The target is a bacterial DUF3224 domain-containing protein: MGKSEATGTFEVRLTPAESGDGPIGTLSIDKTFQGDLQGTSVGQMLAFRTPVEGSAGYVAMERVTGTLAGRHGSFTLQHNGLMDRGAPSLAVVVVPDSGTDGLSGLTGTMEIIVSPGRHDYCFHYGLPA

The starting binder is a nanobody (VHH), numbered sequentially rather than by an antibody scheme: QVQLQESGGGSVQAGGSLTLSCAASGYDSSFFAMGWFRQAPGKENEGVAAISPEGDRTTYADSVKGRFTISRDNAKDTVYLRMNSLKPEDTAIYYCASGLFYTRSSAAYFYWGQGTQVTVSS

Folding the sequences together gives this model.
């Protein structure tokens, strides 16, 4: 068993659902991961905007299928994100026991760093030996 | 393919005006907040202005209040930054961005343009 760090970039597409006029937005998530984690994900997001600039929140689940450390499989990431008047806080964690095949037993947390033209991730993970 | 394409950049003398445009394609931009960001050499990225999806709420950096105006035309999937009374300190690469929440924090934005240069000479 080892704890490791995987880095890279991703592309994301968020597509609003054709939901009603309710205050909570529903969006689908599609990502492509490049770098140390290579694969794609599909998922769903619930988001809530407030009238206060920079205050909002979201939760999401996304199922990743891909290759990490030479092992192929799938796993699920859970997001809990808040912005408090522009100050972000974000937790992205592997759902326990969501890993399959070569990624069975995967644990970890992911940092997401957004900058102009780039979406970087840093994935702190553990895999059984 | 999601694209944000900035235009309208260039060189102008101090006190002059420019209007930047950002055309969105490959998605329905009217659901998303839009923002303008800038980066001068050796400086950190700065959120200049942001506008809500509906266009009814805006925010500005203190350094540009009263001089810059953000607006959007959702029928054209386009956001604008009208810049008046330009100063040499406004010289930067300006980026258009799209995200879920209007804010001047870059952390909320997931689609970004390639940038357009604005140069203000004294």
């Amino acid at each position: 068993m080892g704890k490791s760090e995987a880095t890279g970039t991703f592309e994301v597409r968020l597509t609003p659902a054709e939901s009603g006029d309710g205050p909570i937005g529903t969006l689908s998530i599609d990502k492509t991961f490049q770098g140390d984690l290579q694969g794609t994900s599909v998922g769903q997001m619930l988001a809530f905007r407030t009238p206060v600039e920079g205050s909002a929140g979201y939760v999401a689940m996304e199922r990743v299928t891909g290759t990490l450390a030479g092992r192929h499989g799938s796993f699920t990431l859970q997001h809990n994100g808040l912005m408090d008047r522009g100050a972000p806080s974000l937790a992205v964690v592997v759902v326990p026991d969501s890993g399959t095949d070569g990624l069975s037993g995967l644990t970890g947390t992911m940092e997401i760093i957004v900058s102009p033209g780039r979406h970087d991730y840093c994935f702190h993970y553990g895999l059984p030996a | 393919q999601v694209q944000l394409q900035e235009s309208g950049g260039g060189s102008v003398q101090a006190g002059g005006s420019l209007t930047l445009s950002c055309a969105a394609s490959g998605y329905d931009s009217s659901f998303f907040a839009m923002g303008w960001f800038r980066q001068a050499p050796g400086k950190e990225n700065e959120g200049v202005a942001a506008i809500s999806p509906e266009g009814d709420r805006t925010t500005y950096a203190d350094s540009v209040k009263g001089r810059f105006t953000i607006s959007r035309d959702n029928a054209k999937d386009t956001v604008y930054l009208r810049m008046n009374s330009l100063k040499p300190e406004d010289t930067a690469i300006y980026y258009c961005a799209s995200g879920l929440f209007y804010t001047r924090s870059s952390a909320a934005y997931f689609y970004w343009g390639q940038g357009t240069q604005v140069t203000v000479s004294s």

The site spans target strands bearing Val12, Arg13, Leu14, Leu27, Met45, Ala47, Arg49, Met83 and His119, plus loops around Glu53, Gly86 and Pro116. The nanobody meets it mainly through CDR3. All structures and outcomes here are computed, and none is confirmed by experiment.

## Round 1: position 102

Is binding lost with Tyr102Phe? No, it is predicted to improve, and this becomes the incumbent, the best design so far. Without its hydroxyl, the CDR3 ring still lies against target Glu53, and the backbone still pairs with target Gly54. Binder Leu100 loses touch with target Leu14 and Met45, so the contacts leave the gain unexplained.

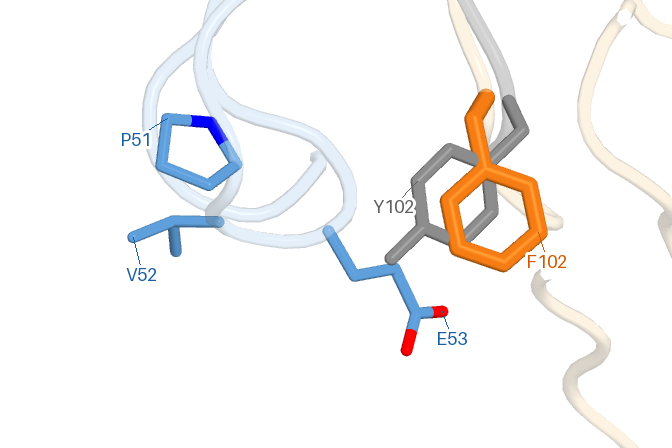
Tyr102Phe beside target Pro51, Val52 and Glu53, with the old side chain gray, the new one orange and the target blue. The close-ups each come from a single predicted structure, whose polar contacts are dashed; the discussion ignores those that don't recur across predictions.

## Round 2: CDR2 and CDR3

Are Ser52Asp, Arg57Pro, Arg104Leu and Phe110Glu together harmful or helpful to the complex? Harmful, by prediction. Proline cannot supply Arg57's hydrogen bond to the target's Pro51 backbone, and Glu110 keeps contact with target Leu14 but loses the backbone bond to His119. Asp52 only grazes target Arg49, while Leu104 gains a backbone bond to target Glu53. The lost bonds may matter, but no single replacement can be blamed.

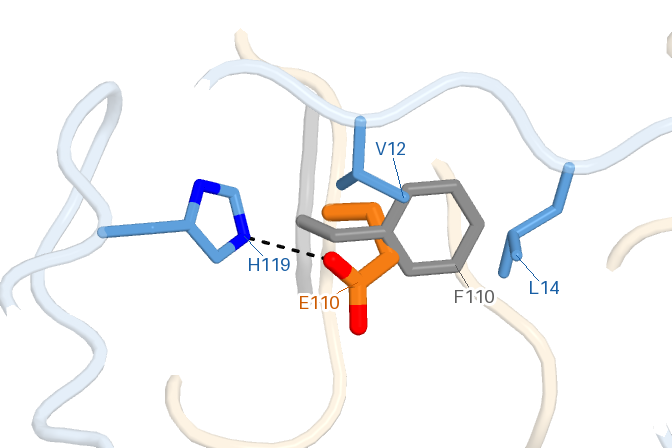
Phe110Glu with target Val12, Leu14 and His119.

## Round 3: positions 54, 102, 108 and 110

Could Glu54Asp, Phe102Tyr, Ala108Gly and Phe110Gln weaken the interaction? Unlikely; they are expected to strengthen it, and all four carry forward. Gln110 gives up the backbone bond to target His119 but reaches Val12 as well as Leu14. Gly108, lacking a methyl group, largely withdraws from target Met83. The restored Tyr102 keeps its contacts, and binder position 54 still has no steady partner. The credit belongs to the set.

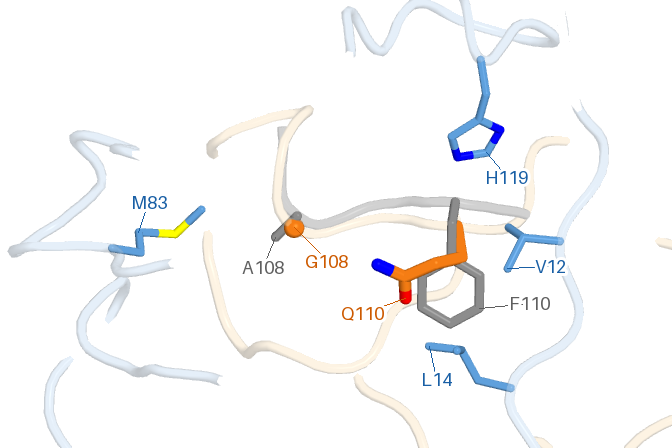
Phe110Gln and Ala108Gly with target Val12, Leu14, Met83 and His119.

## Round 4: position 107

What is the call on Ala107Arg: keep, cut or indifferent? Indifferent; predicted binding is flat, so alanine stays. Arginine retains the contact with target Pro88 and adds a hydrogen bond to the target's Ile112 backbone. Restraining so flexible a side chain may cost what the bond earns.

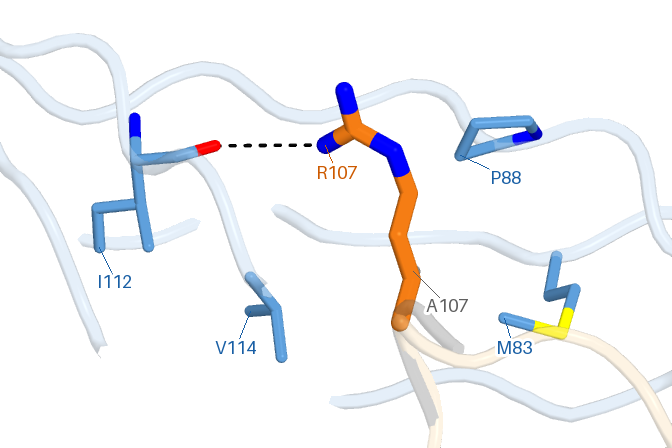
Ala107Arg with target Met83, Pro88, Ile112 and Val114.

## Round 5: position 100

Does Leu100Tyr give better affinity than the incumbent has? Yes, predicted affinity is better, and tyrosine carries forward. This CDR3 residue keeps leucine's contacts with target Leu27 and Arg49, including the backbone bond to Arg49, and adds Ala47. Its binder neighbour Phe101 gains target Met45 and Ala47. The broad ring probably covers this largely nonpolar patch more fully and helps seat its neighbour.

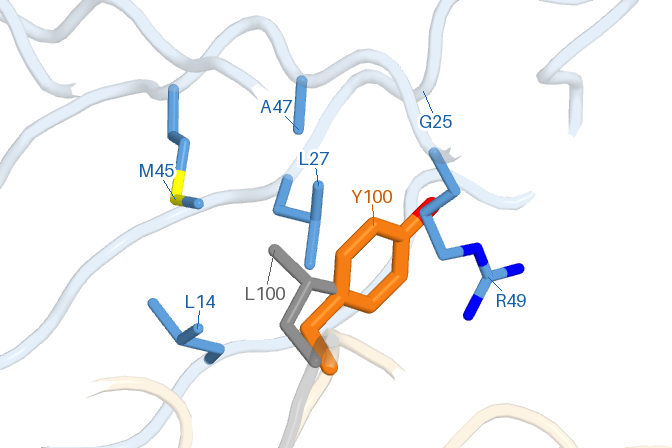
Leu100Tyr with target Leu27, Met45, Ala47 and Arg49.

## Round 6: CDR1 and CDR3

Is binding lost with Phe32Leu, Thr103Lys, Ser105Asn and Tyr111Arg? Yes, predicted binding falls steeply, and no reliable bound arrangement emerges. In the incumbent, Phe32 covers target Leu14 and Pro16, Thr103 and Ser105 flank target Met83, and Tyr111 rests on target Arg13. Arginine at 111 could repel Arg13, though that is only one possible cause.

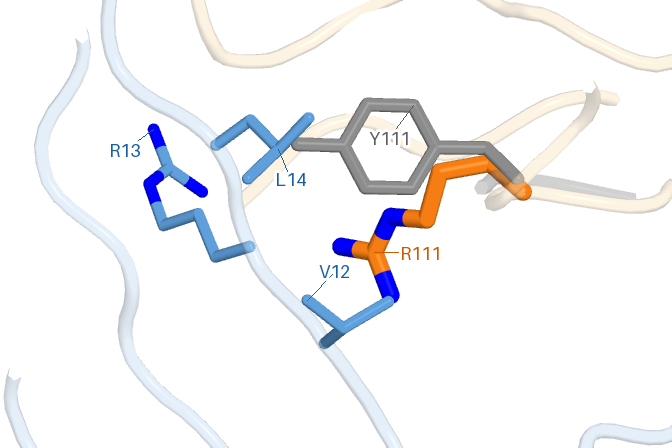
Tyr111Arg, overlaid on the earlier design's pose, with target Val12, Arg13 and Leu14.

## Round 7: positions 56, 100, 105 and 107

Do Asp56Gly, Tyr100Leu, Ser105Thr and Ala107Glu harm or help the complex? Neither; they are modelled as roughly neutral, and the incumbent stays. Leu100 loses target Ala47, and binder Phe101 loses its new contacts. Thr105 keeps serine's bond to the target's Gly86 backbone and reaches Pro88, which Glu107 also touches. Binder position 56 has no steady contact either way. The other replacements may offset the missing tyrosine.

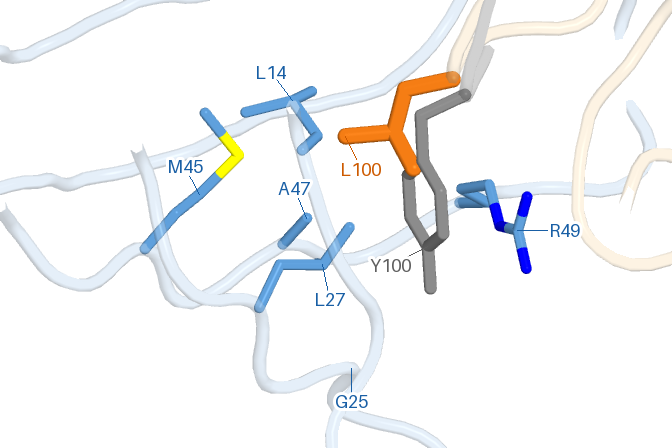
Tyr100Leu with target Leu27, Met45, Ala47 and Arg49.

## Round 8: position 57

Could Arg57Asn weaken the interaction? Unlikely; it is expected to stay similar, and arginine remains. The shorter CDR2 side chain loses the hydrogen bond to target Pro51 and only brushes it, while binder Tyr102 picks up target Pro51 and Val52. That bond appears dispensable, perhaps because the ring compensates.

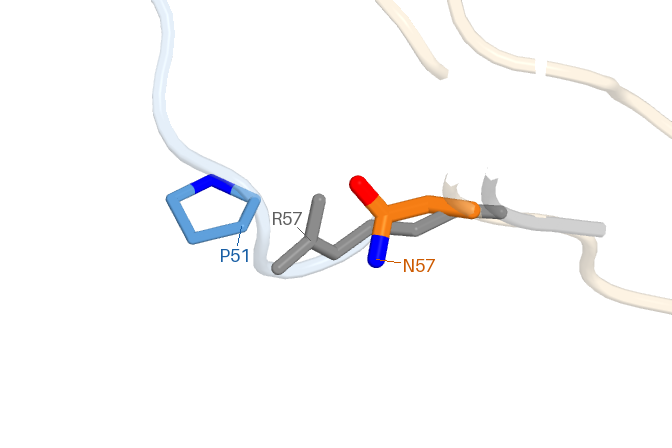
Arg57Asn beside target Pro51.

## Round 9: position 110

Should Gln110Phe be kept, cut or met with indifference? Cut; computed binding worsens. Phenylalanine touches the same target Val12 and Leu14 and restores this position's backbone bond to His119. However, binder Tyr109 loses its own bond to His119, binder Ser106 loses its bond to target Val114, and framework Trp112 leaves target Ser115. Glutamine seems to let the surrounding loop sit better.

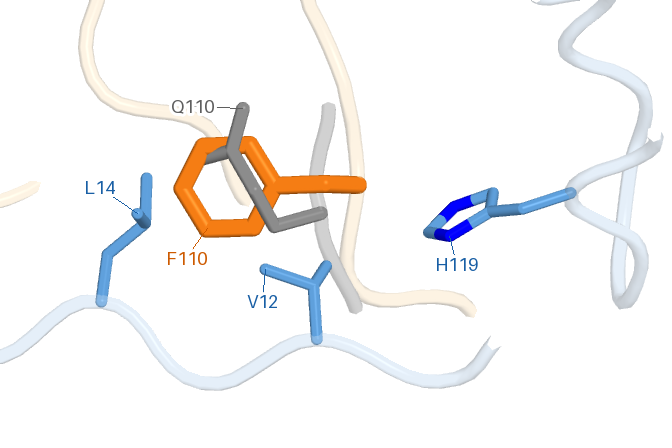
Gln110Phe with target Val12, Leu14 and His119.

## Round 10: position 32

Does Phe32Tyr improve on the incumbent's affinity? No, predicted affinity is poorer. The CDR1 ring stays on target Pro16 but trades its packing against Leu14 for a hydrogen bond to that residue's backbone. A hydroxyl must shed water to bond there, and the exchange apparently does not repay the lost nonpolar contact.

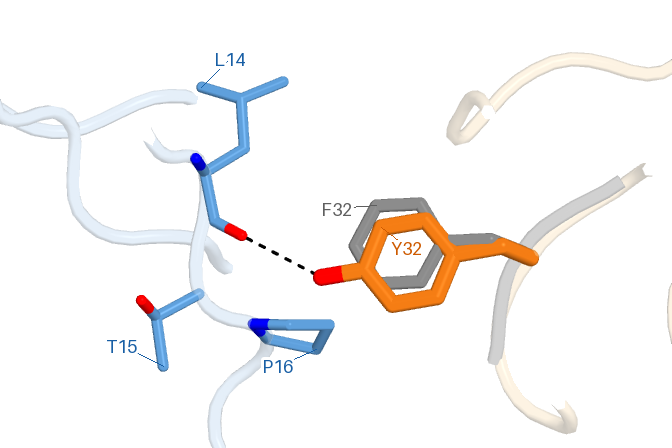
Phe32Tyr with target Leu14, Thr15 and Pro16.

## Round 11: positions 56, 57, 100 and 105

Is binding lost with Asp56Gly, Arg57Thr, Tyr100Leu and Ser105Asn? Yes, it declines in the prediction. Thr57 lets go of target Pro51, and Asn105 keeps the bond to target Gly86 but packs less against it. Leu100 holds tyrosine's partners, yet binder Phe101 again loses target Met45 and Ala47. Gly56 remains out of contact. Since round 7 tolerates Gly56 and Leu100, the differences at 57, 105 and 107 may tip the balance.

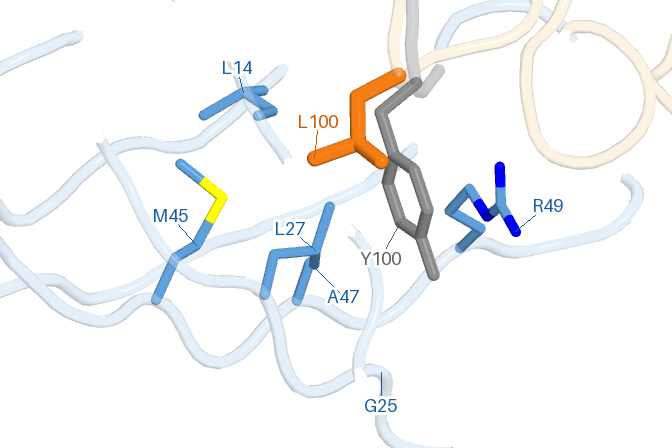
Tyr100Leu with target Leu14, Leu27, Met45, Ala47 and Arg49.

## Round 12: position 109

Is Tyr109Val harmful or helpful to the complex? It is predicted to be very harmful, leaving no trustworthy pose. Tyrosine's only steady target contact is a backbone bond to His119, which valine could also make, so the contacts do not explain this. The ring may support CDR3's shape, or branched valine may distort it.

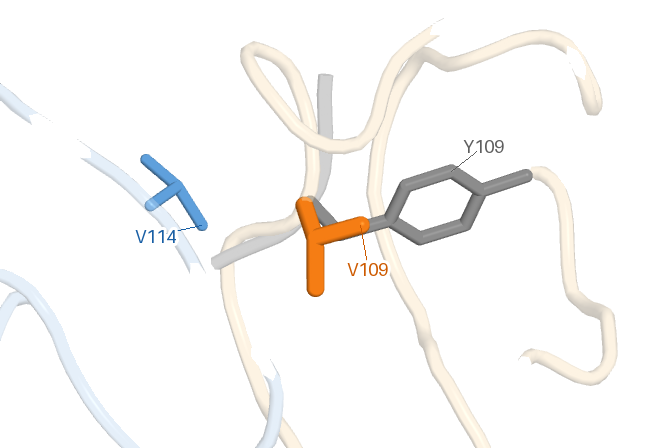
Tyr109Val, overlaid on the earlier design's pose, near target Val114.

## Round 13: positions 31, 102, 103 and 111

Could Phe31Leu, Tyr102Lys, Thr103His and Tyr111Asp weaken the interaction? Yes, a large loss is expected, and the binder cannot be placed with confidence. Three rings disappear: Phe31 from target Pro16, Tyr102 from target Glu53 and Tyr111 from target Arg13. So does the threonine that bonds to Glu53. Although Lys102 and Asp111 complement the nearby target charges, that evidently cannot rescue the combination.

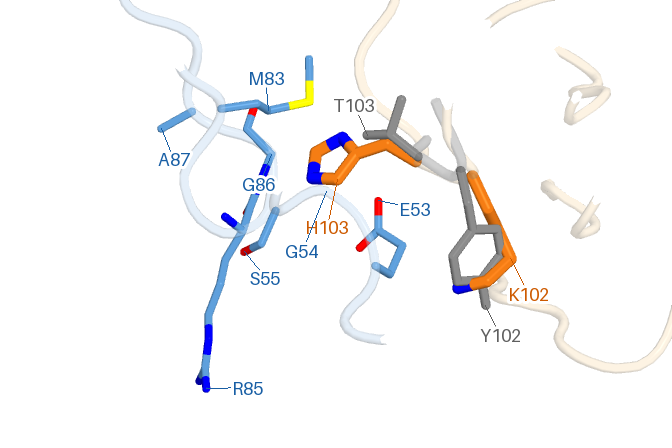
Thr103His and Tyr102Lys, overlaid on the earlier design's pose, with target Glu53, Gly54, Met83 and Gly86.

## Round 14: position 100

What is the call on Tyr100His: keep, cut or indifferent? Cut; modelled binding worsens sharply. Histidine adds a hydrogen bond to target Arg49 and touches Met45, but leaves Leu27. Binder Phe101 also loses target Met45, Ala47 and Arg49. A smaller, more polar ring probably suits this patch poorly, where even leucine maintains contact with Leu27.

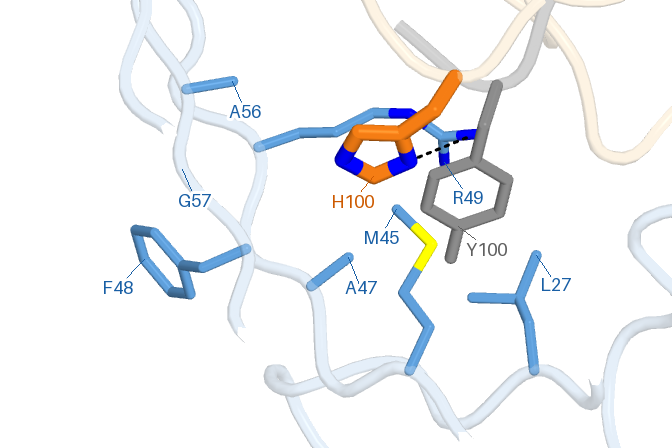
Tyr100His with target Leu27, Met45, Ala47 and Arg49.

## Round 15: position 107

Does Ala107Ser give better affinity than the incumbent has? No, predicted affinity is about equal, so alanine stays. Its contact with target Pro88 gives way to glancing ones with Met83, Pro88 and Val114. With arginine also neutral, this position looks permissive.

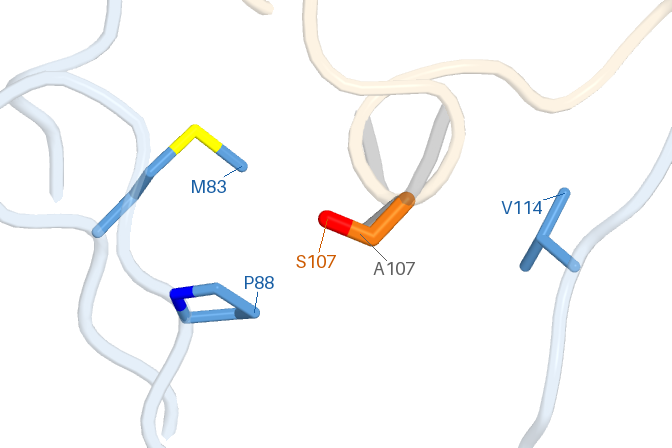
Ala107Ser with target Met83, Pro88 and Val114.

## What the target wants

The best design comes from round 5 and carries Glu54Asp, Leu100Tyr, Ala108Gly and Phe110Gln. It is predicted to bind far better than the start, with a confidently modelled interface: QVQLQESGGGSVQAGGSLTLSCAASGYDSSFFAMGWFRQAPGKENEGVAAISPDGDRTTYADSVKGRFTISRDNAKDTVYLRMNSLKPEDTAIYYCASGYFYTRSSAGYQYWGQGTQVTVSS

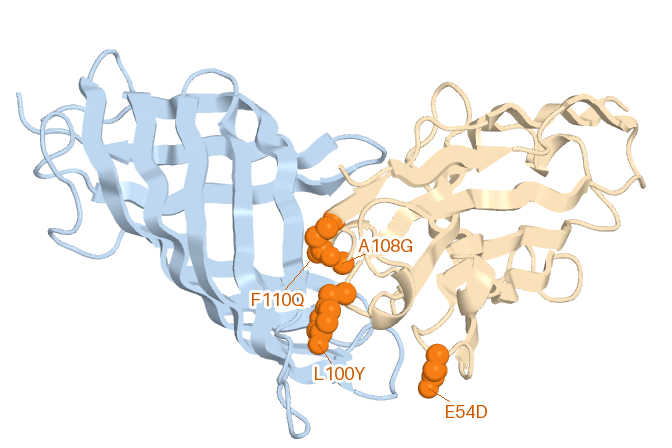
The final complex, with the target pale blue, the binder pale orange and side chains that differ from the start as orange spheres.

The predictions favor broad aromatic coverage of the target's strands: binder Tyr100 and Phe101 over target Leu27, Met45, Ala47 and Arg49, and binder Phe32 on target Leu14 and Pro16. They also favor tyrosine at binder position 109 and glutamine over phenylalanine at 110. The best design retains rings at 31, 102 and 111 and small hydroxyl side chains at 103 and 105, though the evidence for keeping these comes from combined replacements. Binder positions 57 and 107 allow some variation.

The predictions argue against valine at 109, histidine at 100 and tyrosine at 32. On this target, an extra hydrogen bond appears to be a poor trade for lost nonpolar packing.